The target is a DUF1858 domain-containing protein from Hydrogenothermaceae, and the sequence shown may be a single domain of it. Its binding site combines a helical surface with neighbouring loops. The binder is a nanobody (VHH).

Target sequence: MKKITLQTTIENVLNAYPEAIKFFESKGMYCSTCKGKKHETILYSAVYYGHNPEKFLEELKEFIKKQKSPLKKVK

Starting nanobody: EVQLVESGGGQVETGGSLRLSCQASGSTSEIFMVAWFRQRPGKEREFVATIRMGNDKTTYGSSVKGRFTISRDNAKSTVYLQMNSLKPEDTAVYYCYAESRSSLSWGQGTQVTVSS

The site includes target L43, Y44, V47, Y48, P53 and E54 in helices, and K3, L6, Q7, T41, G50, H51 and N52 in loops. Numbering runs sequentially along each chain, with no antibody scheme. All structures and binding effects here are computed estimates that only experiments could confirm.

Each candidate carries replacements in the nanobody and is compared with the template, the best design up to that point.

The first candidate makes Y97F and L104I in CDR3, where Y97 lies against target Q7 and L43 and L104 against target T41. Predicted affinity for the target worsens, and the template stays. F97 keeps the same partners, while I104 only grazes T41. Either the missing hydroxyl or the differently branched side chain could be responsible.

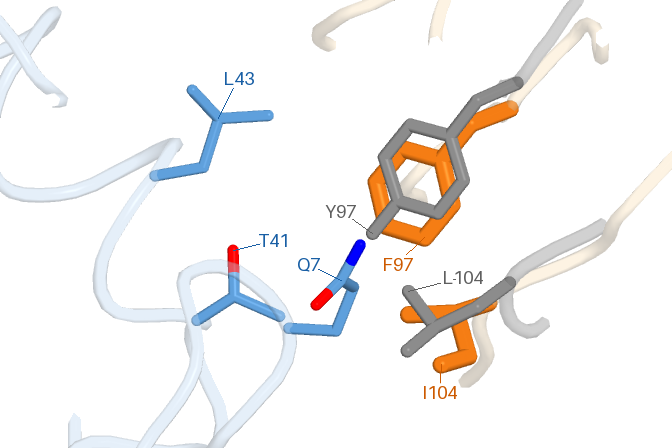
Y97F and L104I near target Q7, T41 and L43, with old side chains gray, new ones orange and target residues blue. In every panel, a dashed line is a polar contact in that particular model; some don't hold up in repeat predictions, and the text doesn't count them.

F32V (CDR1), R52K (CDR2) and L104F (CDR3) change residues that touch target Y44, Y48 and T41, respectively. Per the model, the set appears to compromise binding and is dropped. V32 still meets Y44, and K52 touches target V47 and Y48, hydrogen bonding to the latter's backbone. F104 has no lasting contact, a possible cost that cannot be separated from the other changes.

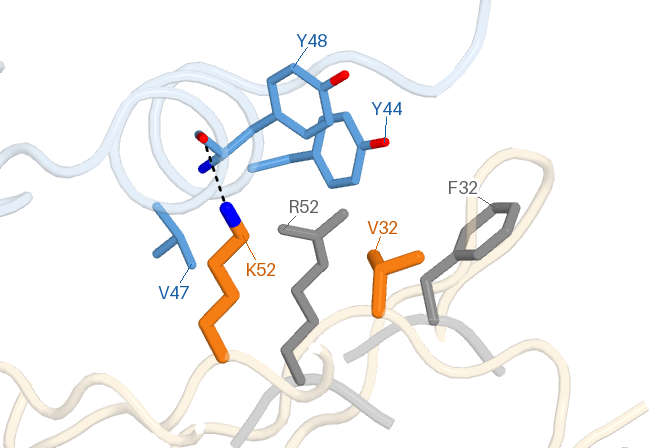
R52K and F32V with target Y44, V47 and Y48.

Next come M33L in CDR1, where methionine rests on target L43 and Y44, and R52F, where arginine rests on target Y48. In terms of predicted binding, the pair is an improvement and becomes the template. L33 keeps both partners, F52 spreads over target Y44, V47 and Y48, and binder K57 gains a hydrogen bond to the V47 backbone. Both new side chains plausibly suit this nonpolar helix face, though their shares are unresolved.

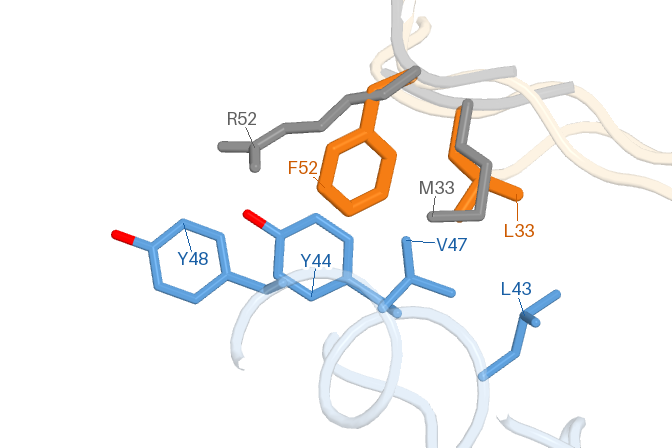
R52F and M33L with target L43, Y44, V47 and Y48.

F32L is combined with K57V in CDR2 and S102R in CDR3. F32 touches target Y44, K57 leans on target V47 and bonds to its backbone, and S102 has no regular partner. Computed affinity improves, and all three carry forward. L32 stays on Y44, V57 only brushes V47, and R102 remains unengaged, while binder T59 picks up target N52. These contacts do not explain the gain.

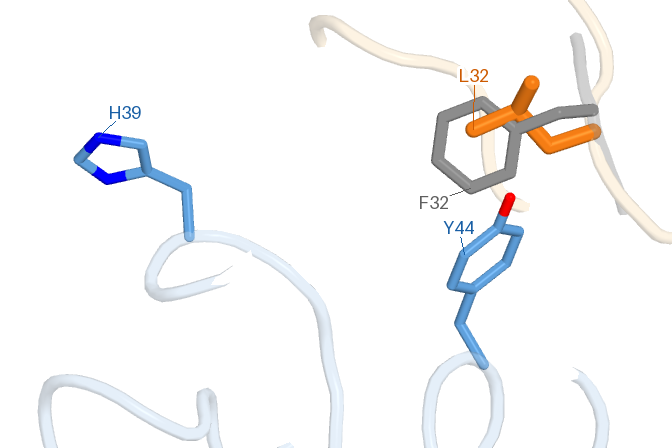
F32L with target H39 and Y44.

L32F and L33A alter the CDR1 leucines, both of which touch target Y44, with L33 also on L43. The predictions show binding badly compromised, so the leucines stay. F32 still meets Y44, but A33 loses hold of the target. Since earlier templates carry F32, the likelier cause is that alanine leaves the hydrophobic patch uncovered.

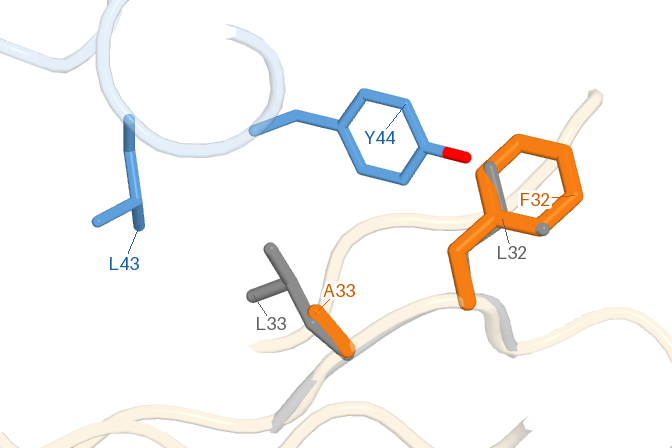
L33A and L32F with target L43 and Y44.

Y97S replaces the tyrosine lying against target Q7 and L43. For modelled binding, it is a large step backward from the template and is discarded. S97 makes no stable contact, and binder Y60 loses its backbone hydrogen bond to target N52. New contacts from binder F37 and E99 apparently cannot make up for the missing ring.

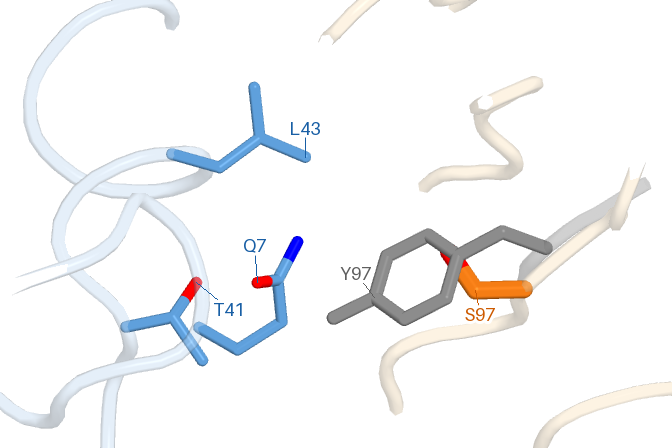
Y97S with target Q7, T41 and L43.

E30D changes a CDR1 residue with no consistent target contact, and F52L changes the ring on target Y44, V47 and Y48. Predicted affinity is about maintained, and the template is unchanged. D30 is also unengaged. L52 keeps Y44 and V47 but lets go of Y48, while binder T50 reaches V47. This suggests that the Y48 contact is dispensable.

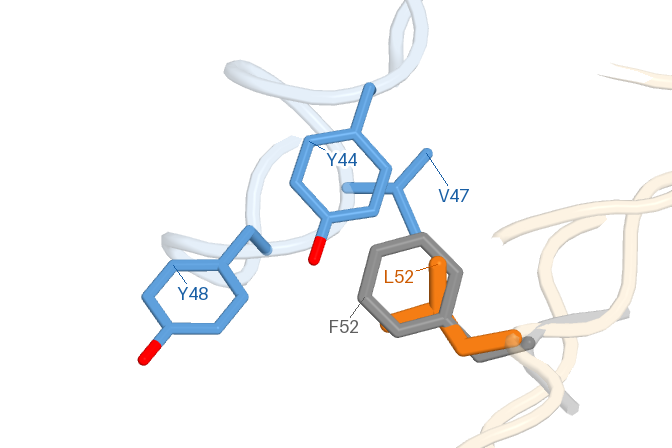
F52L with target Y44, V47 and Y48.

L32M and E99M replace the leucine on target Y44 and the CDR3 glutamate that touches and hydrogen bonds to target T41. By the calculations, the pair appears to weaken binding severely and is rejected. M32 stays on Y44, and M99 touches T41 and Y44 without the hydrogen bond. Losing that polar link is a plausible cause, although M32 may contribute.

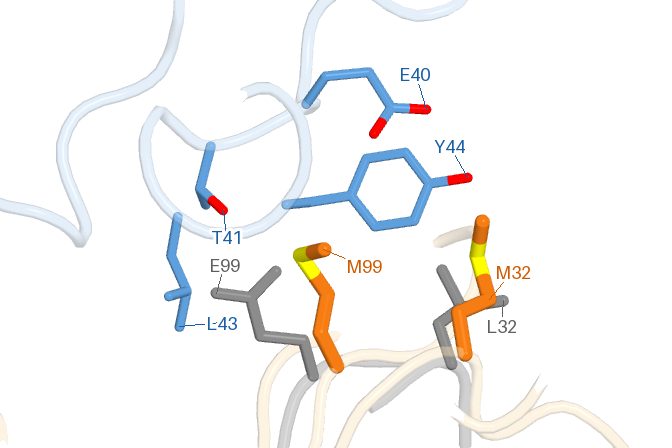
E99M and L32M with target E40, T41, L43 and Y44.

E99Y changes only that glutamate, the hydrogen-bond partner of target T41. In expected binding, it falls far behind the template, so E99 remains. Y99 lies against T41 and Y44 but forms no hydrogen bond to them. More nonpolar contact seems a poor substitute for a carboxylate beside this threonine.

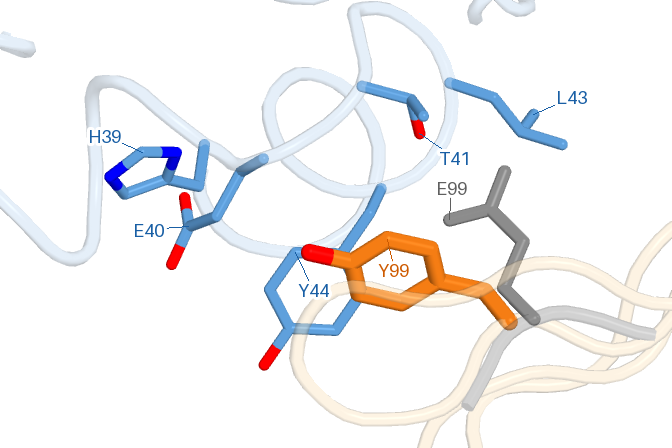
E99Y with target H39, E40, T41, L43 and Y44.

L32W and L33E return to the leucines covering target Y44 and, for L33, target L43. Computed affinity worsens, and neither is kept. W32 touches target E40 as well as Y44, and E33 retains both partners. A charge against a hydrophobic patch is probably costly, but the bulky tryptophan could also be at fault.

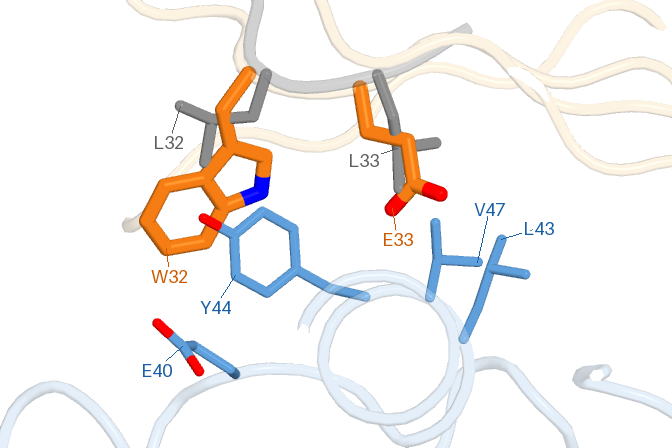
L33E and L32W with target E40, L43, Y44 and V47.

L33A, F52Y and V57I come together. L33 sits on target L43 and Y44, F52 spans target Y44, V47 and Y48, and V57 skims V47. Per the model, binding appears heavily compromised, and the template stands. Y52 preserves the ring's contacts, I57 has no firm partner, and A33 hardly reaches Y44. The similar result with the earlier L33A candidate points to alanine, without isolating it.

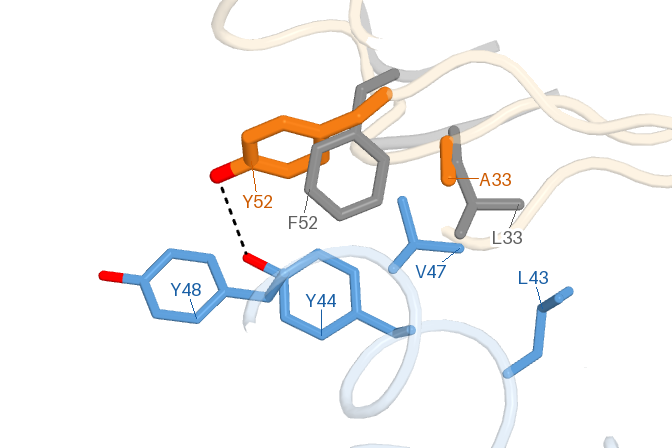
F52Y and L33A with target L43, Y44, V47 and Y48.

L33W and Y97N replace residues that share target L43, with L33 also on target Y44 and Y97 on target Q7. In terms of predicted binding, this is a major step backward and goes no further. W33 keeps its partners, while N97 hydrogen bonds to Q7 but leaves L43. As with serine, removing the ring at 97 may be the problem, though W33 could also crowd the interface.

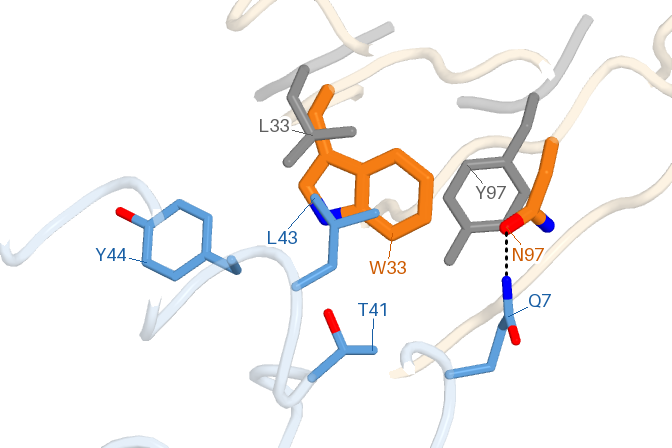
L33W and Y97N with target Q7, T41, L43 and Y44.

E99S shortens the side chain that hydrogen bonds to target T41. Modelled affinity worsens sharply, and the glutamate is retained. S99 loses T41 and only grazes target H39. Binder R102 gains a backbone hydrogen bond to H39, but binder T59 and Y60 both lose target N52. Polarity alone seems insufficient without glutamate's reach or charge.

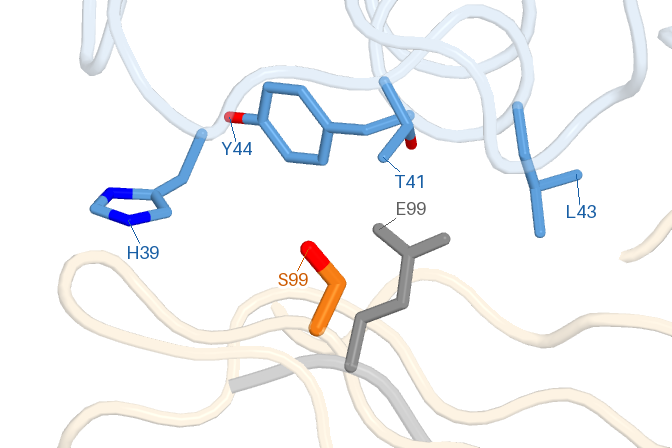
E99S with target H39, T41, L43 and Y44.

V57F enlarges a CDR2 residue in faint contact with target V47. The replacement appears neutral in the predictions and is not adopted. F57 settles against target V47 and G50, and binder T59 and S62 gain hydrogen bonds to target N52 and E54. Binder F47, however, loses target L43 and E54, so gains and losses may cancel.

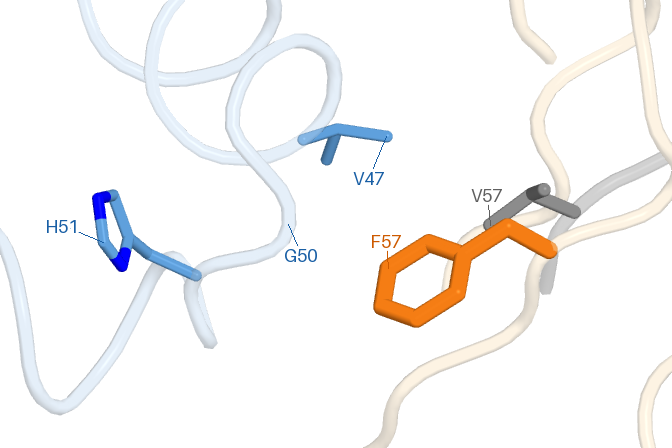
V57F with target V47, G50 and H51.

F52L is now paired with D56G in CDR2. F52 covers target Y44, V47 and Y48, while D56 has no steady partner. For computed binding, this is neither a clear gain nor a clear loss, and the template holds. G56 is likewise unengaged, and L52 again keeps Y44 and V47 while binder T50 joins in on V47. A smaller hydrophobic residue seems adequate at 52.

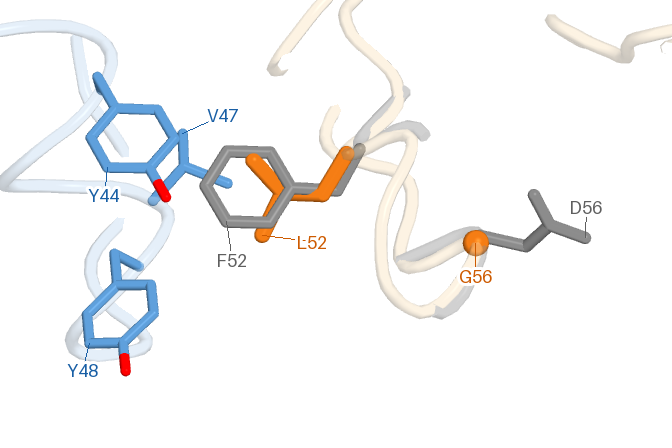
F52L and D56G with target Y44, V47 and Y48.

F52R restores the starting residue in place of the ring on target Y44, V47 and Y48. Predicted affinity is essentially maintained, and F52 stays. R52 touches V47 and Y48, perhaps through its long aliphatic stem. This tolerance suggests that M33L supplied more of the earlier joint gain than R52F, although the surrounding sequence has since changed.

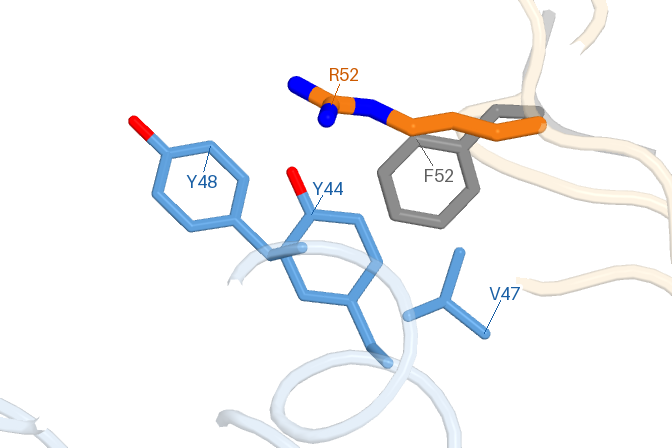
F52R with target Y44, V47 and Y48.

A35F puts a ring in place of a CDR1 alanine that just reaches target L43. According to the model, it appears to compromise binding severely and is set aside. The complex has no reliably predicted arrangement, so new contacts cannot be assigned. One possibility is that there is too little room for phenylalanine beside L43.

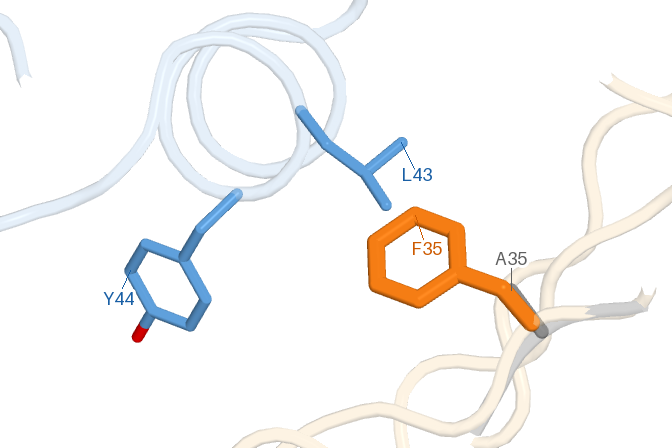
A35F laid onto the template's pose, with target L43 and Y44.

T59F replaces a CDR2 threonine touching target N52 and P53. In terms of predicted binding, it is an improvement and becomes the template. F59 extends across target V47, G50, H51, N52 and P53, and binder S62 adds a hydrogen bond to target E54. Binder F47 gives up target L43 and E54, and F52 gives up target Y48. The ring's broad fit along the loop between the helices probably outweighs those losses.

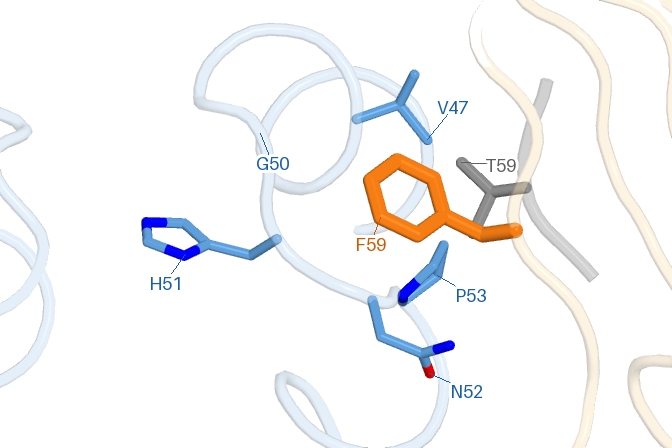
T59F with target V47, G50, H51, N52 and P53.

This T59F candidate is the best design overall, carrying F32L, M33L, R52F, K57V, T59F and S102R. It is predicted to bind far better than the starting nanobody, with a confidently modelled interface.

Final nanobody: EVQLVESGGGQVETGGSLRLSCQASGSTSEILLVAWFRQRPGKEREFVATIFMGNDVTFYGSSVKGRFTISRDNAKSTVYLQMNSLKPEDTAVYYCYAESRRSLSWGQGTQVTVSS

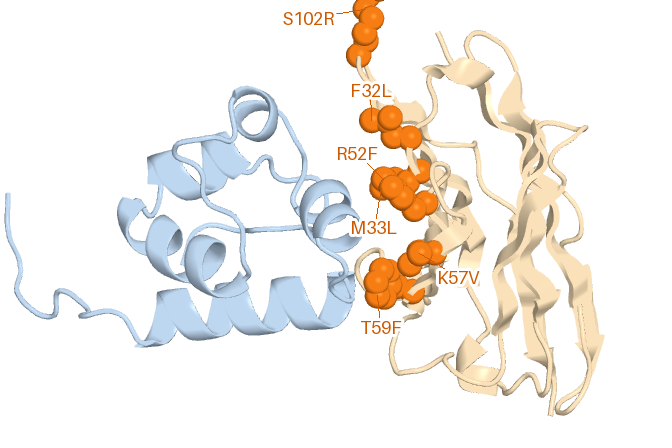
The whole final complex, with the target pale blue, the binder pale orange and side chains that differ from the start as orange spheres.

Against this target, the predictions favor hydrophobic coverage of its L43, Y44 and V47, bordered by specific polar contacts. Y44 is met by the binder's leucines at 32 and 33, with L33 also covering L43. The clearest evidence, from single replacements, supports tyrosine at binder 97 against target Q7 and L43, glutamate at 99 bonded to target T41, phenylalanine at 59 along target G50 to P53, and alanine over a bulky ring at 35. Leucine at binder 104, beside T41, is supported only by combined changes.

The framework completes the modelled interface, though it is never varied. Binder F37 and F47 cover target L6, binder E44 forms a salt bridge with target K3, and binder Y60 and S62 hydrogen bond to target N52 and E54.

There is latitude at binder 52, which accepts phenylalanine, leucine or arginine, and at 57, which accepts valine or phenylalanine. The predictions argue against small polar residues at 97, against trading E99 for either a bulkier uncharged residue or a short one, and against crowding position 35. Alanine, glutamate and tryptophan at 33 also look unfavorable, although each is tested only alongside other replacements.